# Nanobody design against a Streptomyces GCN5 family acetyltransferase

The target was a GCN5 family acetyltransferase from Streptomyces.

Target sequence: MALRDETLTRTRQASPDDLWPVNELHERCSARSRLLRYQRAKDRLTEREWRLLSDPARGWTFLTHPKDASDHIIGITHLMRLPDEPGAVELAMLVEDAWQSKGLGTALTLRAVALAQATGQHTLMASVLAVNHRALALVRRVCPSCTVAEGGERTFRMRL

Starting nanobody, numbered sequentially along the chain: QVQLVESGGGVVQTGDSLMLSCTVSGHTDSINGTGWFRQTPRKQREFVAAIDSSDGSTIYGNSVKGRFTVSRDNAKNMVYLRMNSLKPEDTAVYFCAVKVSLFIAPSSEEGYGYWGQGTQVTVSS

All structures and binding outcomes here were predicted rather than measured.

## CDR3 and the target's strands

Round 1 tried I104W, which ranked far worse than the starting design, the initial reference. In the nanobody's CDR3, Ile104 had rested against Ser127 on a target strand. With tryptophan, the complex could not be modelled reliably. The large indole may not have fitted, though there were no dependable contacts to confirm that.

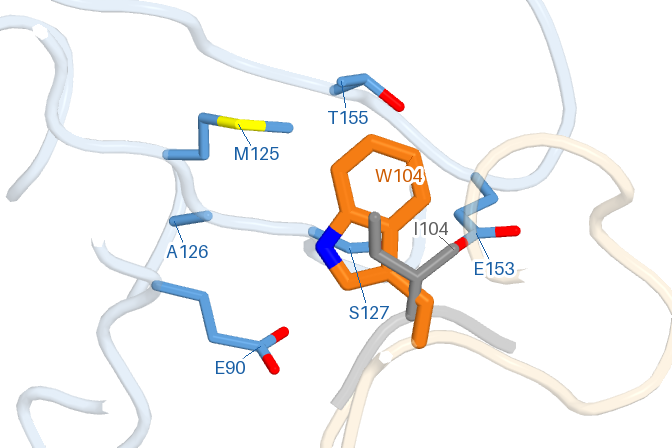
I104W near target Ser127, Glu153 and Thr155, with the old side chain in gray, the new one in orange and target residues in blue. Throughout, dashed lines are the polar contacts of just the one model drawn; the discussion ignores those that don't recur across predictions.

In round 2, F103W ranked lower. The binder's Phe103 had nestled among target Arg37, Leu53, His78, Met80, Glu90, Leu91 and Ala92, with backbone hydrogen bonds to Gln39 and Glu90. Tryptophan kept much of the packing but lost Leu53, Leu91 and those bonds. New contacts from binder Ile104 and Tyr114 did not compensate, suggesting that the pocket suited the smaller ring.

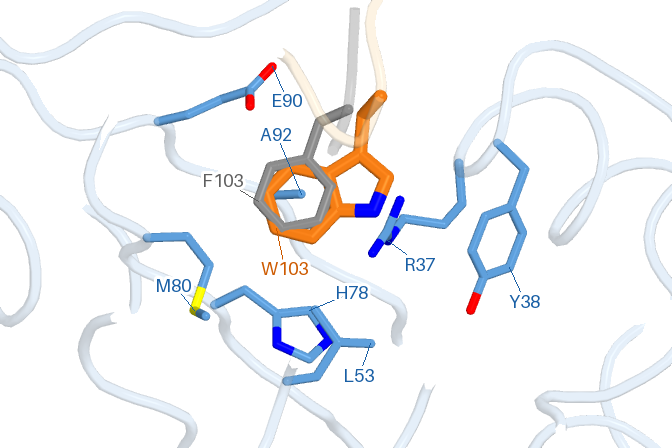
F103W among target Arg37, Leu53, His78, Met80, Glu90 and Ala92.

With S101F in round 3, computed binding fell sharply. Binder Ser101 had formed a hydrogen bond to target Glu90, and the variant had no trustworthy bound arrangement. Phenylalanine removed the hydroxyl and added considerable bulk, and either could have mattered.

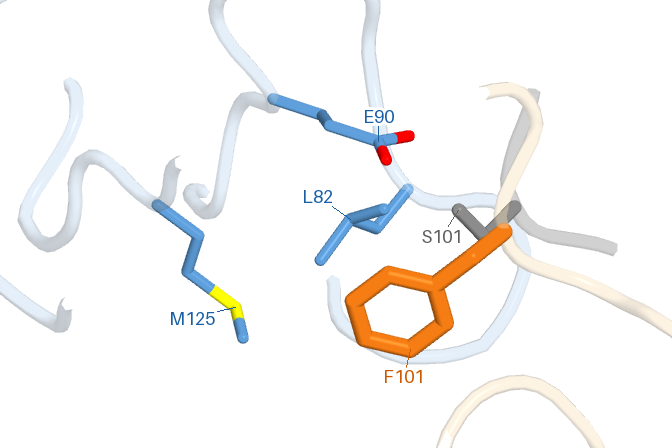
S101F beside target Leu82, Glu90 and Met125.

Round 4's change, L102F, was expected to help and became the reference. Binder Leu102 had packed only against target Met80. Phenylalanine kept that contact and the backbone hydrogen bond to Glu90, while reaching Arg58 and the helix residues Leu52 and Leu53. The broader ring probably covered a hydrophobic patch that leucine had left open. Elsewhere, binder Ser54 gained a hydrogen bond to target Arg48, and Phe103 lost touch with Leu91.

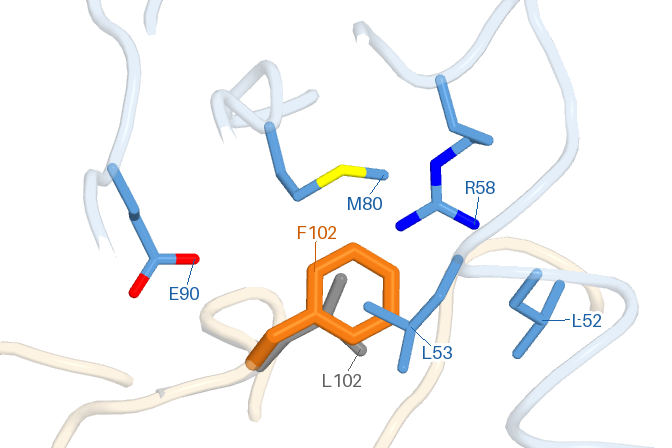
L102F with target Leu52, Leu53, Arg58, Met80 and Glu90.

A105S, in round 5, was predicted to be harmless but no improvement, so alanine stayed. The binder's Ala105 already had a backbone hydrogen bond to target Glu153. Serine retained it and added packing and a side-chain hydrogen bond to the same residue. Such a bond may gain little when both partners must give up water to form it.

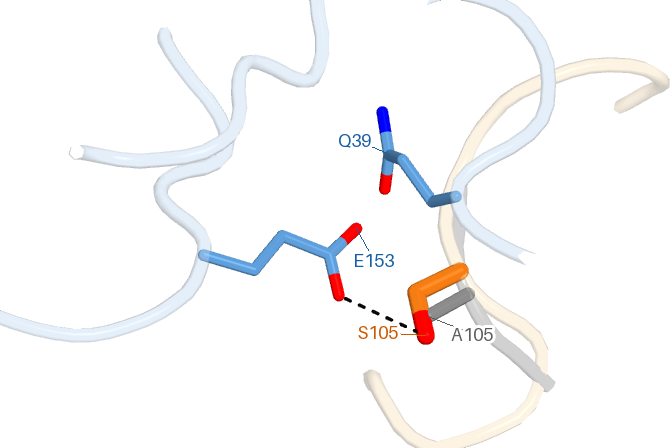
A105S next to target Gln39 and Glu153.

## The pocket and helix around target Met80 and Leu53

Round 6 tested F103V, and it ranked far lower than the reference. Binder Phe103 had reached target Arg37, Leu53, His78, Met80 and Ala92. Valine lost these, packing only against Glu90 and Ser127, and its backbone bonded to Gln39 instead of Glu90. Neighbouring Phe102 also left target Leu52. Hydrophobicity alone seemed insufficient, since valine was too short to span the pocket.

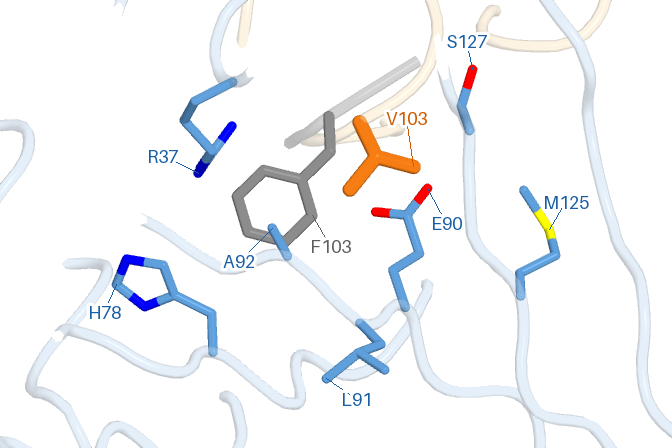
F103V with target Arg37, His78, Glu90, Ala92 and Ser127.

Computed binding went down with F102S in round 7. Serine kept the backbone hydrogen bond to target Glu90 but gave up all of the ring's packing on Leu52, Leu53, Arg58 and Met80. Binder Ile31 and Ser54 lost their bonds to target Arg48, and Phe103 lost its bond to Glu90. Together with round 4, this pointed to the value of a broad nonpolar side chain here.

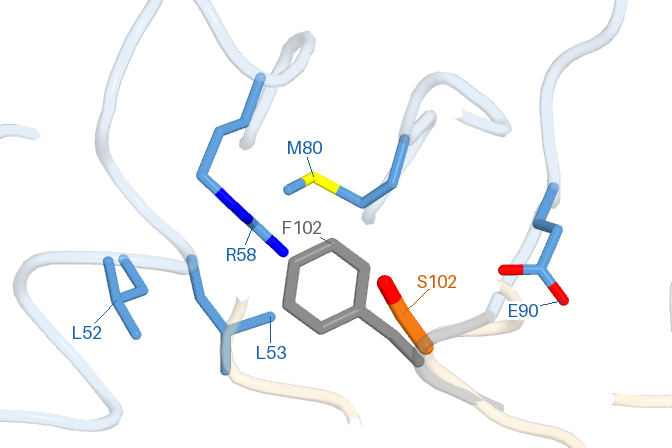
F102S facing target Leu52, Leu53, Arg58 and Met80.

## CDR3 along the target's Asp84 loop and nearby strands

In round 8, Y112K was expected to hurt badly. The binder's Tyr112 had only grazed target Asp84, and although lysine might seem a natural partner for aspartate, no reliable complex emerged. The contacts did not explain so large a drop. The tyrosine may have supported CDR3's own shape.

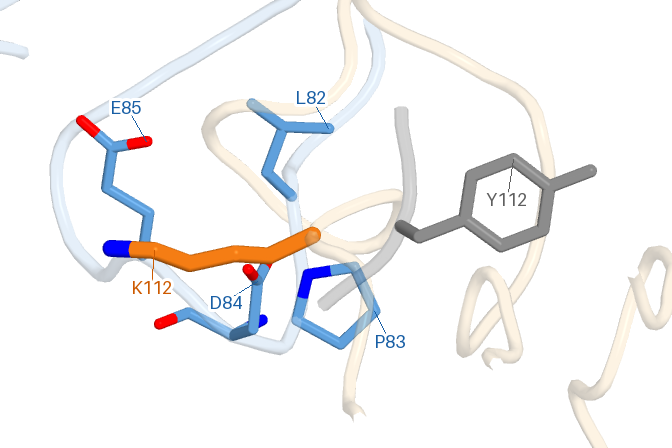
Y112K, laid onto the earlier design's pose, near target Leu82, Pro83, Asp84 and Glu85.

Round 9 brought I104H, which ranked about level with the reference and was not kept. Like binder Ile104 at this stage, histidine lay against target Ser127 and Thr155, and it added a hydrogen bond to Glu153. Binder Ser108 also bonded to Glu153, and Pro106 met target Arg40. The position appeared to accept a medium-sized side chain, polar or not, despite rejecting tryptophan.

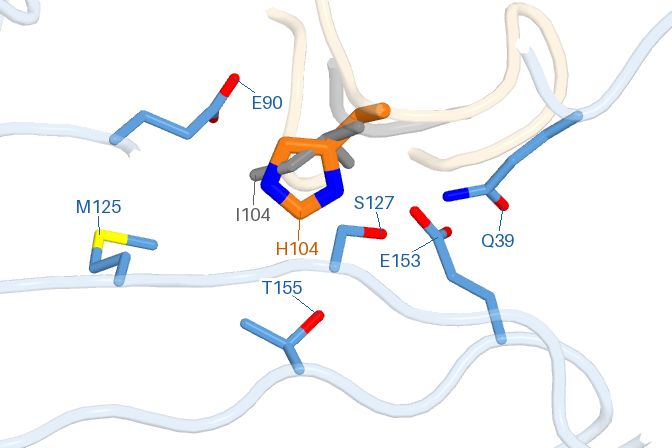
I104H beside target Ser127, Glu153 and Thr155.

S101E ranked much worse in round 10. In this reference, binder Ser101 only brushed target Leu82 and Glu90, yet glutamate left the binding geometry uncertain. Repulsion from Glu90 was plausible, but uncharged phenylalanine had also fared poorly. Limited room for a larger side chain would account for both results.

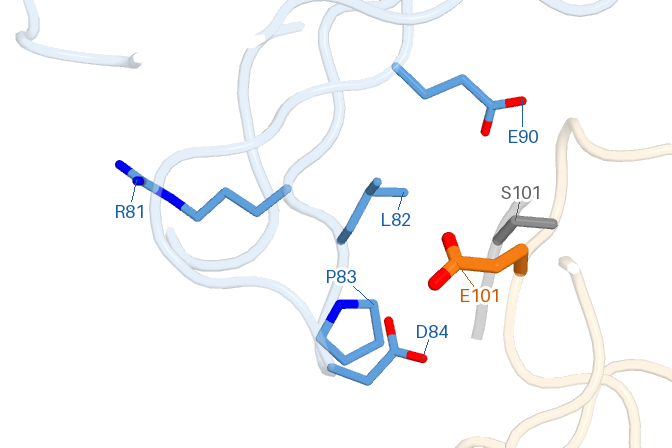
S101E near target Leu82, Asp84 and Glu90.

V100L ranked higher in round 11 and was carried forward alongside Phe102. Binder Val100 had touched Pro83 and Asp84 in a target loop, whereas leucine touched only Asp84 in this model. The gains lay further along CDR3: Ile104 made a backbone hydrogen bond to target Glu90 and packed against Met125, while Glu110 formed a salt bridge with target Arg157. Leucine may therefore have acted indirectly, by changing how CDR3 settled on the strands.

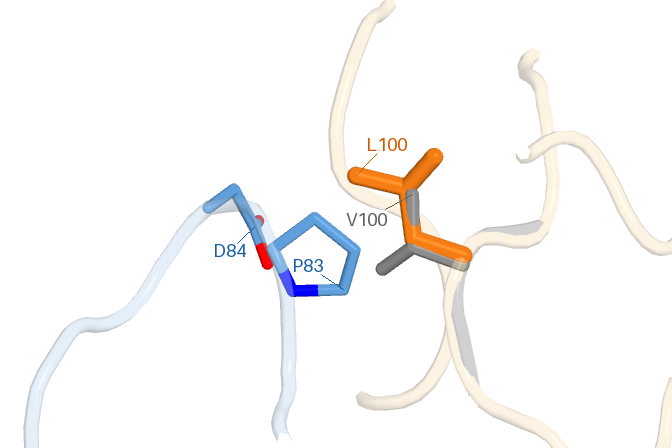
V100L against target Pro83 and Asp84.

## CDR2, CDR3 and the region around target Arg37 to Lys42

Round 12 introduced S57Y, and computed binding went up, making this the new reference. In the binder's CDR2, Ser57 had hydrogen-bonded to Arg40 in a target loop. Tyrosine exchanged that bond for packing against the same residue. Aromatic rings can lie favorably against arginine's flat, positively charged end, which could explain the gain.

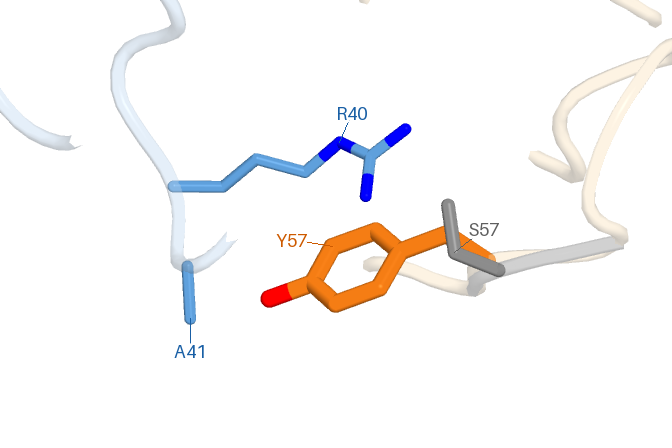
S57Y beside target Arg40 and Ala41.

F103Q, tried in round 13, was predicted to be harmful. At this CDR3 position, glutamine lost the ring's packing on target Arg37, Leu53, His78 and Met80. It lay instead against Glu90, Ala92, Ala126 and Ser127, hydrogen-bonding to the backbones of Leu91 and Ser127. Binder Phe102 also slipped off target Leu52 and Arg58. The new polar bonds apparently could not replace a well-filled pocket.

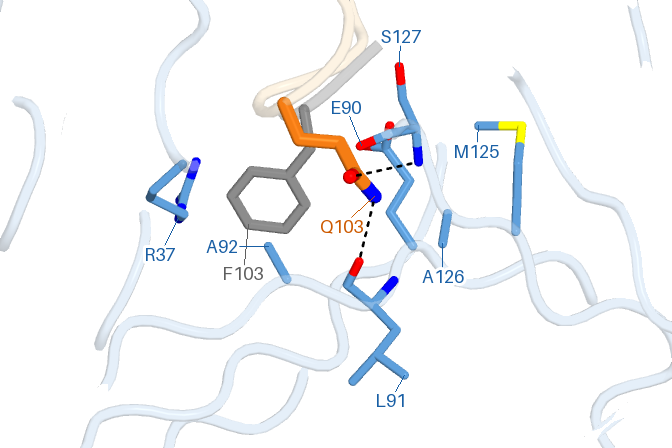
F103Q among target Arg37, Glu90, Leu91, Ala92, Ala126 and Ser127.

In round 14, Y57L ranked worse, so the binder kept Tyr57. Both side chains packed against target Arg40, and contacts alone did not separate them. The result fitted the idea that arginine favored an aromatic face over an aliphatic one, though tyrosine's size or hydroxyl could also have contributed.

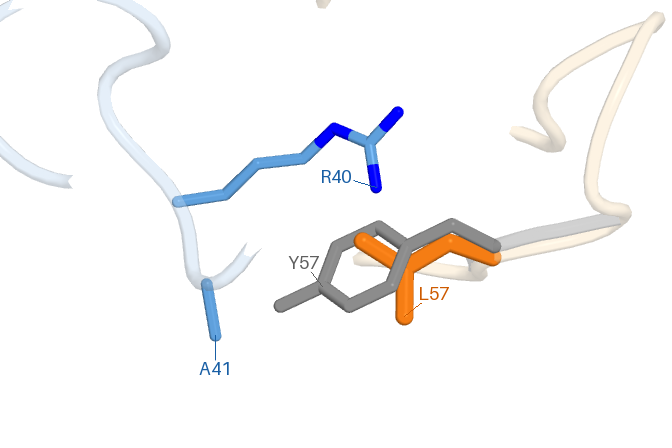
Y57L next to target Arg40 and Ala41.

Round 15 made the change D55A, and computed binding dropped steeply. In CDR2, Asp55 had formed salt bridges with target Arg40 and Lys42, despite lying near the like-charged Glu49. Alanine held no stable contact. Binder Ser54 lost its bond to target Arg48, and Phe102 shifted from Leu52 and Arg58 toward Glu49. The salt bridges probably outweighed the nearby repulsion and helped position the rest of the interface.

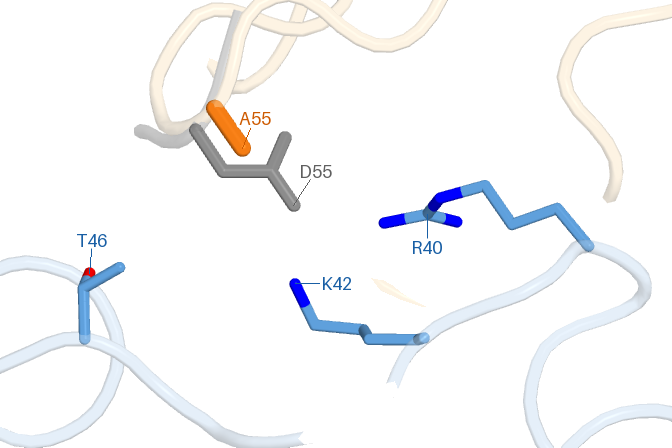
D55A near target Arg40, Lys42 and Thr46.

## What the predictions favored at this interface

The best design came from round 12 and carried S57Y+V100L+L102F. It ranked far better than the start, with a confidently predicted interface.

Final sequence: QVQLVESGGGVVQTGDSLMLSCTVSGHTDSINGTGWFRQTPRKQREFVAAIDSSDGYTIYGNSVKGRFTVSRDNAKNMVYLRMNSLKPEDTAVYFCAVKLSFFIAPSSEEGYGYWGQGTQVTVSS

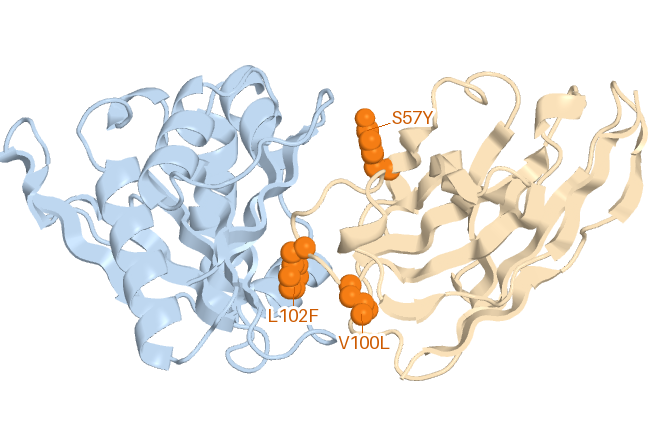
The whole final complex, with the target in pale blue, the binder in pale orange and side chains that differ from the start as orange spheres.

The predictions favored adjacent phenylalanines in CDR3. Phe103 filled the target pocket around Arg37, His78, Met80 and Ala92, while Phe102 covered Leu52, Leu53 and Arg58. The binder's backbone from 102 to 104 hydrogen-bonded to target Glu90. Leucine was preferred to valine at binder position 100, where it touched both target Pro83 and Asp84 in the final model.

In CDR2, the models favored an acidic Asp55 facing target Arg40 and Lys42, with an aromatic Tyr57 against Arg40. Binder Asp52 and Glu110 made further salt bridges, to target Arg40 and Arg157 respectively, but neither was varied.

On the binder, the predictions argued against enlarging Ser101, putting tryptophan at 103 or 104, shrinking either phenylalanine, removing Asp55's charge, or replacing Tyr112 with lysine. Extra hydrogen bonds to target Glu153 brought no computed benefit, and residues that scarcely touched the target were not necessarily free to change.